The target is a helix-turn-helix transcriptional regulator from Microvirga, possibly a single domain of it. Its site comprised helical surfaces and adjoining loops, and the binder was a 115-residue nanobody.

Target sequence: MMLTHQKLWQAIDTVAENCSLTASGLARKCGLDATTFNASKRISPDGRERWPSTETLSKVLEVAGMDLVAFGELVNSLPENPKPQPQKRRREIVQEAAKA

Starting nanobody: QVQLQESGGGLVQAGGSLRLSCAVSGITLSTVNLYWYRQAPGKQRELVAIILKNGLTRYADSAKGRFTISRDNTKNTVYLQMDNLKPEDTAVYYCNAFTRSGNYWGQGTQVTVSS

Backbone model:
Amino acid sequence: MMLTHQKLWQAIDTVAENCSLTASGLARKCGLDATTFNASKRISPDGRERWPSTETLSKVLEVAGMDLVAFGELVNSLPENPKPQPQKRRREIVQEAAKA
Amino acid sequence: QVQLQESGGGLVQAGGSLRLSCAVSGITLSTVNLYWYRQAPGKQRELVAIILKNGLTRYADSAKGRFTISRDNTKNTVYLQMDNLKPEDTAVYYCNAFTRSGNYWGQGTQVTVSS
């Protein structure tokens, strides 16, 4: 199985979820800016894929208490070609955030 | 439909032992990796132990030497044997299966270790 940009970020999202953390919560636990794992930071404005550094990944695994074997098996459990993610009702979520 | 159900939690004195069970339905244990997580009040949920589909096991540092994960494929059940329990092991313990079809969690079982 090849590690892809999509699978790596999905794995990081799964780590956060399994640790009962938001993406910003995981970033803060890693000692990083709270927006580091935001979806908007994963692809640059010109369409280039942005991968987390190896150092960042190491911090994620430390927070999760995972070694590389455990992380690799988590990655191998991801869908091969995930369908478009079940969209939260984006309009409703954006309207809720705008009210805050 | 995949369901996970933990049991075996309770109150135990420090130094004691408990065995947790995770009864699994809707999937075959030998096809999935299974995880034990725990969450104490006010803390993030943390990984405790893993049994991989190929039978290999992995442990968090806090669990090594005291906890043993195992499975019985004929009963479709995963176990966590917890020995030499300490007050800091007090938490709700969760069974988790992360699979291509979904990320499945049990409801949790409370373990309380008194000093």
């Amino acid at each position: 199985m090849m590690l892809t940009h999509q699978k790596l970020w999905q794995a990081i999202d799964t780590v956060a979820e399994n640790c009962s953390l938001t993406a910003s919560g995981l970033a803060r636990k890693c000692g990083l800016d709270a927006t580091t794992f935001n979806a908007s930071k994963r692809i640059s404005p010109d369409g280039r894929e942005r991968w987390p550094s190896t150092e960042t990944l190491s911090k994620v695994l430390e927070v999760a208490g995972m070694d590389l074997v455990a992380f690799g098996e988590l990655v191998n459990s991801l869908p091969e070609n995930p369908k478009p993610q079940p969209q939260k009702r984006r309009r409703e979520i954006v309207q809720e955030a705008a009210k805050a | 439909q995949v369901q996970l159900q933990e049991s075996g939690g309770g109150l135990v004195q420090a130094g004691g032992s408990l065995r947790l069970s995770c009864a699994v339905s809707g999937i075959t244990l030998s096809t999935v990796n299974l995880y034990w997580y725990r969450q104490a009040p006010g803390k993030q949920r943390e990984l405790v132990a893993i049994i991989l589909k190929n039978g290999l096991t992995r442990y968090a540092d806090s669990a090594k030497g005291r906890f043993t994960i195992s499975r019985d494929n004929t009963k479709n059940t995963v176990y966590l044997q917890m020995d030499n329990l300490k007050p800091e092991d007090t938490a709700v313990y969760y069974c988790n299966a992360f699979t291509r079809s979904g990320n499945y969690w049990g409801q949790g079982t409370q373990v309380t270790v008194s000093s």

All structures and binding outcomes here were computed, and none came from an assay. Each variant was built on and compared with the template, the best design up to that point. Mutations are always in the binder, and numbering is sequential along each chain.

## Asn33 to Tyr, Thr99 to Val

In silico, this variant's affinity declined sharply relative to the starting design. Asn33 in CDR1 had hydrogen-bonded to target Glu73, while Thr99 in CDR3 only grazed target Ser77. The variant could not be placed reliably, so neither mutation could be singled out.

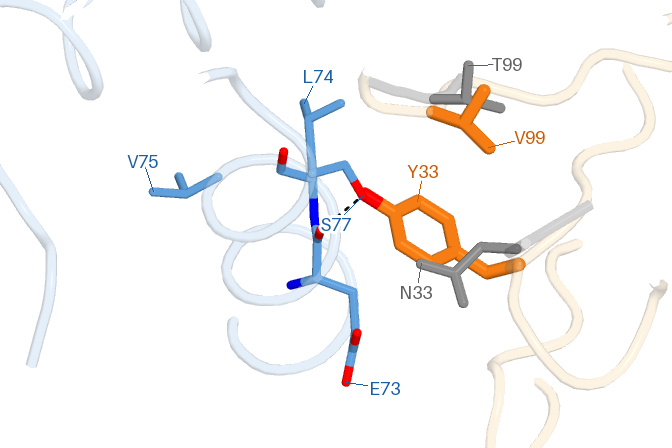
Asn33 to Tyr and Thr99 to Val near target Glu73 and Ser77, with old side chains gray, new ones orange and target residues blue. Here and below, any dashes link polar atoms that lie close in one sampled model; some don't hold up in repeat predictions, and the text doesn't count them.

## Arg58 to Ala, Phe98 to Tyr

These mutations seemed to hurt predicted binding badly. Arg58 in CDR2 had formed a salt bridge with target Asp67 and rested against Val69, while Phe98 in CDR3 lay against target Thr14, Leu74, Ser77 and Leu78. No dependable pose emerged. Losing the charge pair or adding a hydroxyl to a largely nonpolar patch could each have contributed.

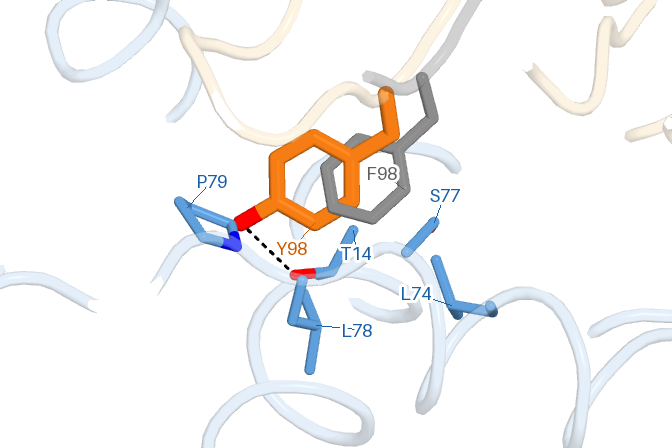
Phe98 to Tyr near target Thr14, Leu74 and Leu78.

## Arg58 to Gln, Phe98 to Arg

This pair was predicted to make the binder hold the target less tightly, and its placement was uncertain. Glutamine cannot form the salt bridge to target Asp67, and arginine at 98 would bring charge to the target's leucines.

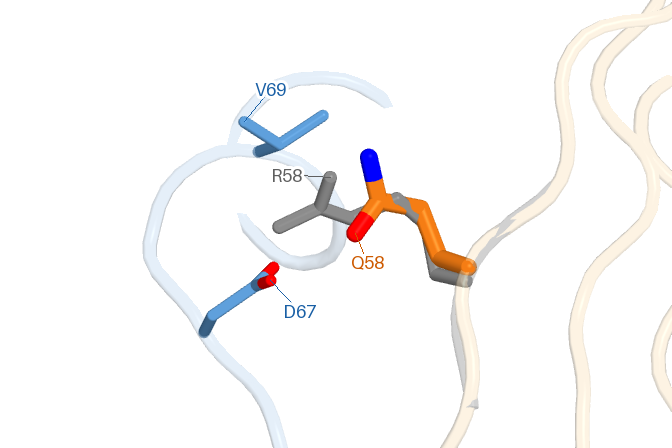
Arg58 to Gln, overlaid on the template's pose, near target Asp67 and Val69.

## Arg58 to Gly, Arg100 to Tyr

Computed affinity fell far below the template's. Arg100 in CDR3 had formed a salt bridge with target Glu80 and hydrogen bonds to the backbone of Asn76 and Ser77. Both arginines' charge pairs were thus removed together, and no convincing complex was found.

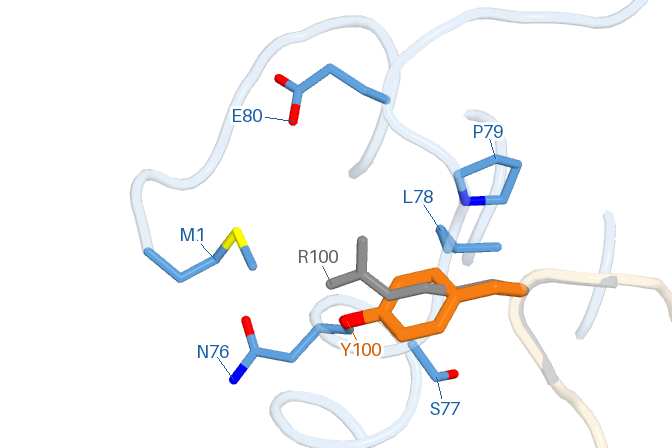
Arg100 to Tyr near target Asn76, Ser77 and Glu80.

## Phe98 to Leu, Arg100 to Tyr

These changes appeared to help predicted binding, and the variant became the template. Leu98 retained phenylalanine's contacts, whereas Tyr100 gave up arginine's bonds and only brushed target Ser77 and Pro79. The contacts did not explain the gain. The Glu80 salt bridge was evidently dispensable here, which suggested that losing Arg58 had harmed the preceding variant.

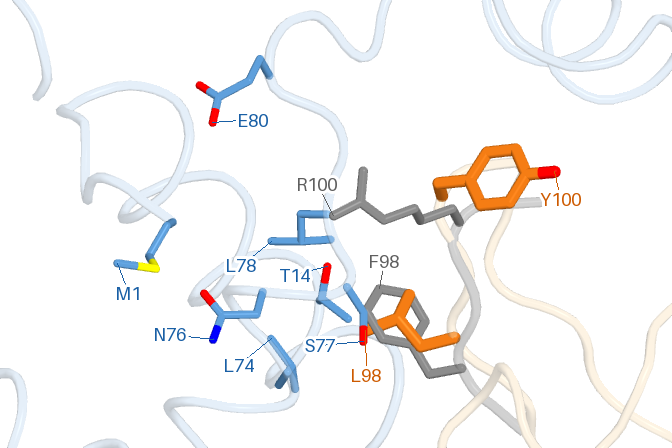
Phe98 to Leu and Arg100 to Tyr near target Thr14, Leu74 and Glu80.

## Asn33 to Leu, Tyr100 to His

The modelled binder held the target much less tightly. Leu33 lay against target Glu73 and Leu74 but could not hydrogen-bond as asparagine had. His100 gained contact with target Ser77 and a hydrogen bond to the Leu78 backbone. Leaving the Glu73 carboxylate against a nonpolar side chain may have outweighed those gains.

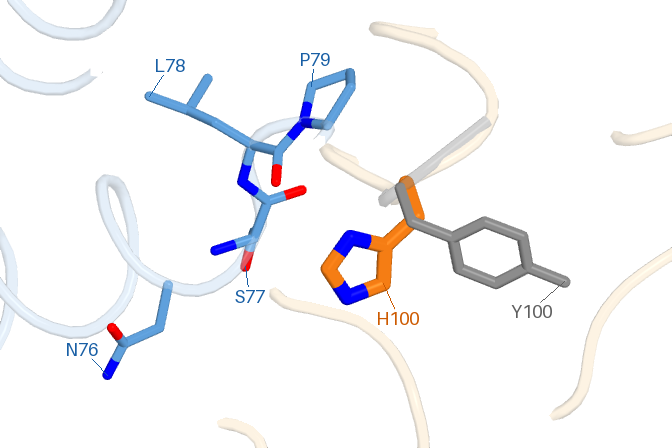
Tyr100 to His near target Ser77 and Leu78.

## Asn33 to Ile, Ser101 to Thr

In silico, this variant's affinity declined. Ile33 touched target Glu73 without the hydrogen bond, and CDR3 position 101 made no lasting contact before or after. Other contacts shifted, with binder Leu98 leaving target Thr14. The missing bond to Glu73 was again a plausible cause.

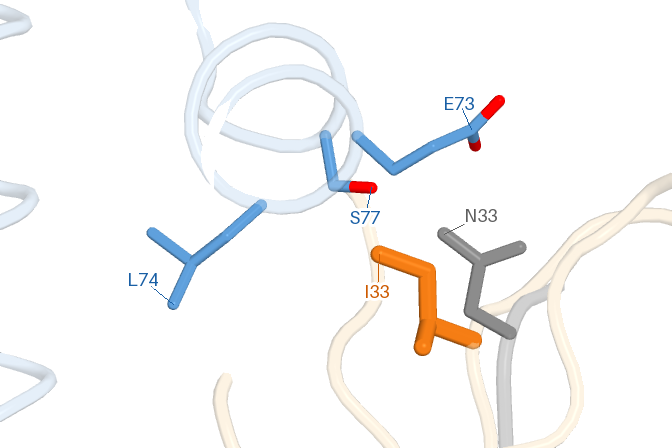
Asn33 to Ile near target Glu73.

## Leu98 to Asp, Gly102 to Lys

These mutations seemed very damaging to predicted binding, and no reliable pose remained. Gly102 in CDR3 had made no consistent contact. Aspartate at 98 would put a carboxylate against target Leu74 and Leu78, probably a costly burial, although the lysine's effect was not separated.

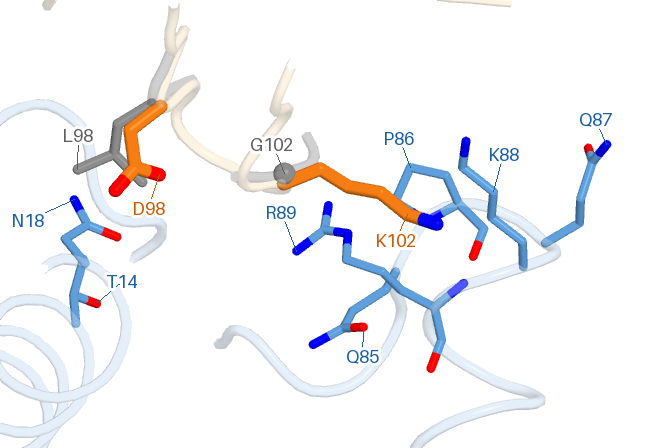
Leu98 to Asp and Gly102 to Lys, overlaid on the template's pose, near target Thr14, Asn18 and Gln87.

## Leu98 to Lys

This mutation alone was predicted to loosen binding greatly, leaving the binder's placement unresolved. Together with the arginine and aspartate variants, it suggested that the patch around target Leu74 disfavored charge of either sign.

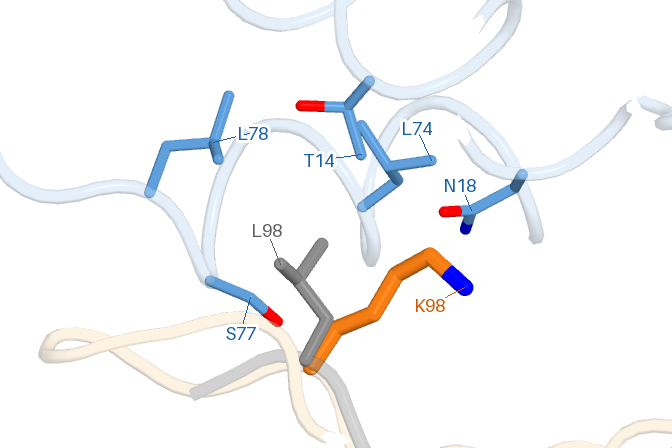
Leu98 to Lys, overlaid on the template's pose, near target Thr14, Leu74 and Leu78.

## Leu52 to Phe

Computed affinity improved, and Phe52 was carried into the template. Leucine at this CDR2 position had touched only target Glu73, whereas phenylalanine also reached Val69 and Ala70. The broader ring probably covered more of this helix's nonpolar face.

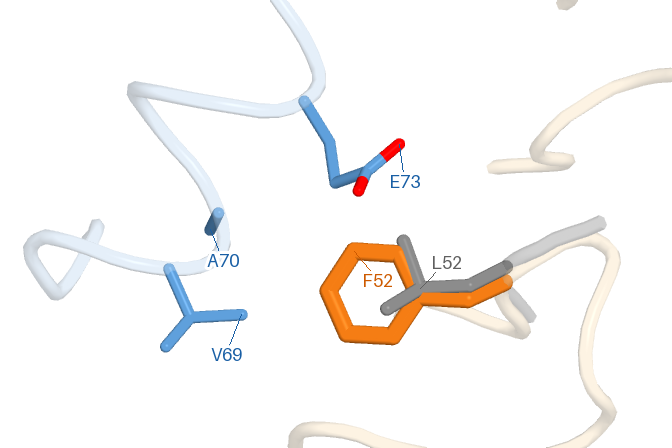
Leu52 to Phe near target Val69, Ala70 and Glu73.

## Leu98 to Val, Tyr100 to Asn

This pair appeared to strengthen predicted binding, and both mutations were kept. The smaller Val98 still met target Thr14 and Leu74 but no longer Ser77 or Leu78. Asn100 preserved contact with target Pro79 and added a backbone-to-backbone hydrogen bond with Ser77. Elsewhere, binder Gln39 and Arg45 gained hydrogen bonds to target Ser20, and binder Asn96 to target Asn18. Smaller CDR3 side chains may have let the nanobody seat better.

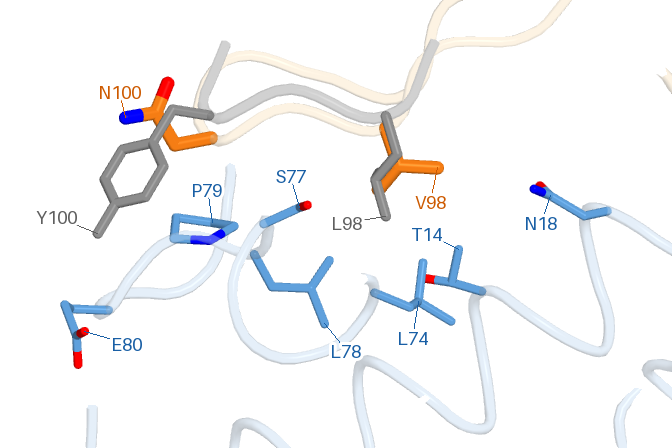
Leu98 to Val and Tyr100 to Asn near target Leu74, Ser77 and Pro79.

## Phe52 to Leu, Val98 to Leu

Restoring both leucines made the modelled binder hold the target far less tightly. Leu52 lost target Val69 and Ala70, while Leu98 regained Ser77 and Leu78. Framework contacts also rearranged, with binder Gln39 releasing target Ser20 and binder Gln44 releasing target Lys29. The result fitted the benefit of Phe52, but did not isolate position 98.

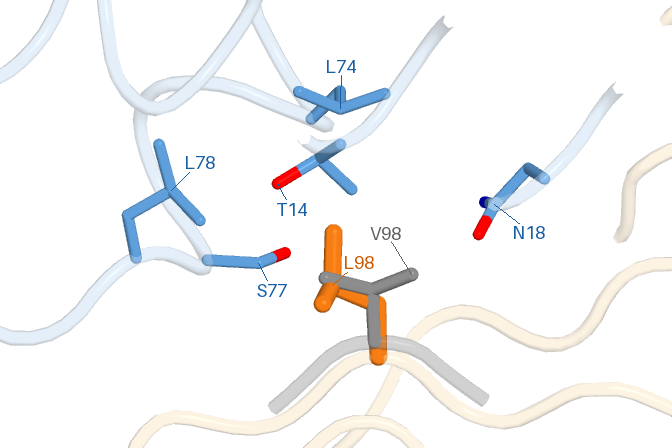
Val98 to Leu near target Leu74, Ser77 and Leu78.

## Tyr35 to Arg, Thr99 to Ser

In silico, affinity dropped steeply, and the variant had no dependable pose. Tyr35 in CDR1 had lightly touched target Met66 and Leu74, and Thr99 had skimmed target Ser77 and Pro79. A charge beside methionine and leucine may have been unfavorable, though the serine could also have mattered.

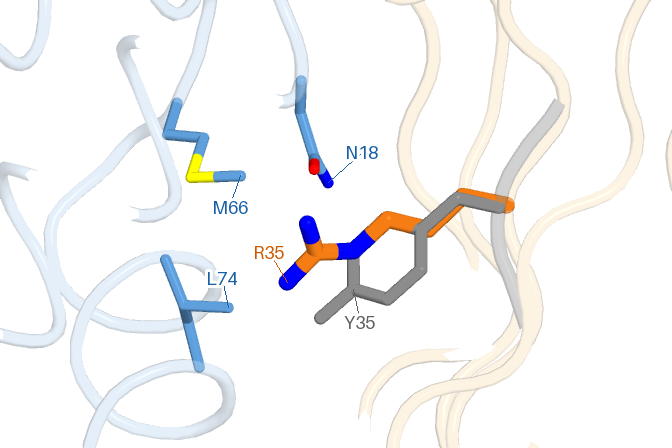
Tyr35 to Arg, overlaid on the template's pose, near target Met66 and Leu74.

## Asn100 to Ser

This change seemed to do essentially nothing to predicted binding, and the template kept Asn100. Serine preserved both the backbone hydrogen bond with target Ser77 and the contact with Pro79, so asparagine's side-chain amide was apparently unnecessary.

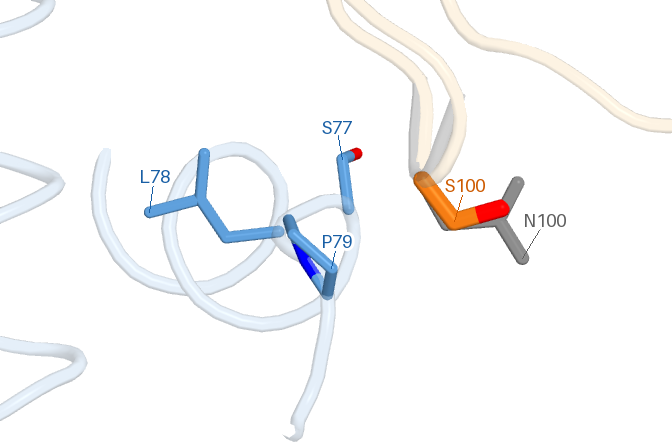
Asn100 to Ser near target Ser77 and Pro79.

## Tyr35 to Phe

Removing this hydroxyl was predicted to loosen the binder's hold. Phe35 still grazed target Met66 but no longer Leu74. Among other shifts, binder Gln44 lost its hydrogen bond to target Lys29. Tyrosine may have helped position the interface, but its slight direct contacts did not explain the decline.

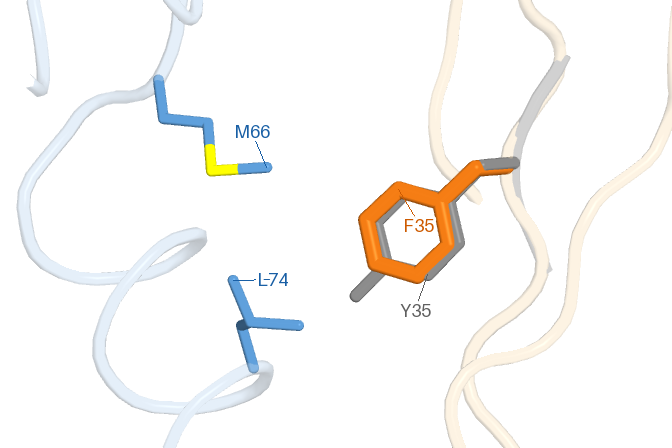
Tyr35 to Phe near target Met66 and Leu74.

## Arg58 to Leu, Ser101 to Phe

Computed affinity fell far short of the template's, and no trustworthy pose was obtained. Leucine could not replace arginine's salt bridge to target Asp67. Ser101 had made no stable contact, so the lost charge was the likelier cause, although phenylalanine's bulk could not be excluded.

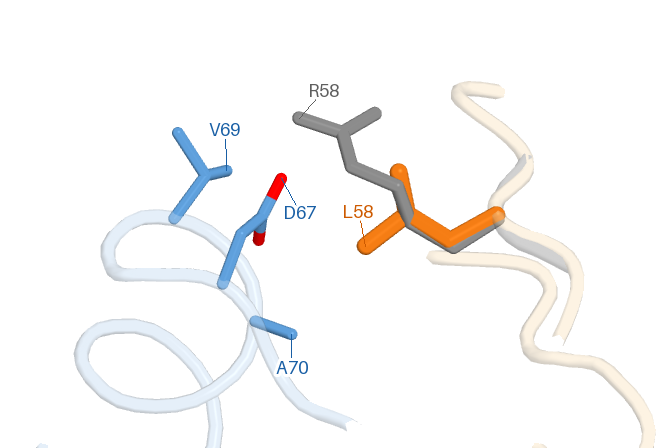
Arg58 to Leu, overlaid on the template's pose, near target Asp67 and Val69.

## Overall design and target preferences

The best design carried Leu52 to Phe, Phe98 to Val and Arg100 to Asn. It had a confidently modelled interface and was predicted to bind far better than the starting nanobody.

Final sequence: QVQLQESGGGLVQAGGSLRLSCAVSGITLSTVNLYWYRQAPGKQRELVAIIFKNGLTRYADSAKGRFTISRDNTKNTVYLQMDNLKPEDTAVYYCNAVTNSGNYWGQGTQVTVSS

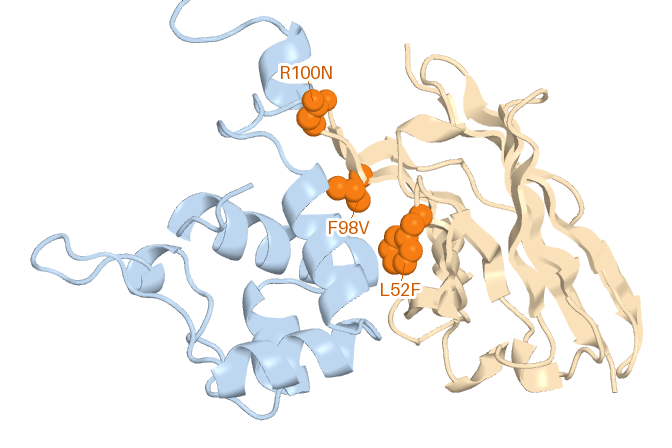
The final complex, with the target pale blue, the binder pale orange and side chains that differ from the start as orange spheres.

Much of the interface was never mutated. Binder Tyr37, Arg45, Asn96, Asn103 and Trp105 converged on target Asn18, binder Gln39 and Gln44 engaged the target's Ser20 and Leu21 loop, and binder Leu47 met target Met66.

At the binder positions tested, the predictions favored phenylalanine at 52 over target Val69 and Ala70, a compact nonpolar residue at 98 against target Thr14 and Leu74, and tyrosine at 35. Position 100 accepted asparagine or serine, with its backbone bonded to target Ser77. The predictions also favored keeping Arg58 opposite target Asp67 and Asn33 opposite target Glu73, although both were only ever replaced alongside another mutation. They argued against charge at 98, larger hydrophobic residues at 33, and loss of the positive charge at 58.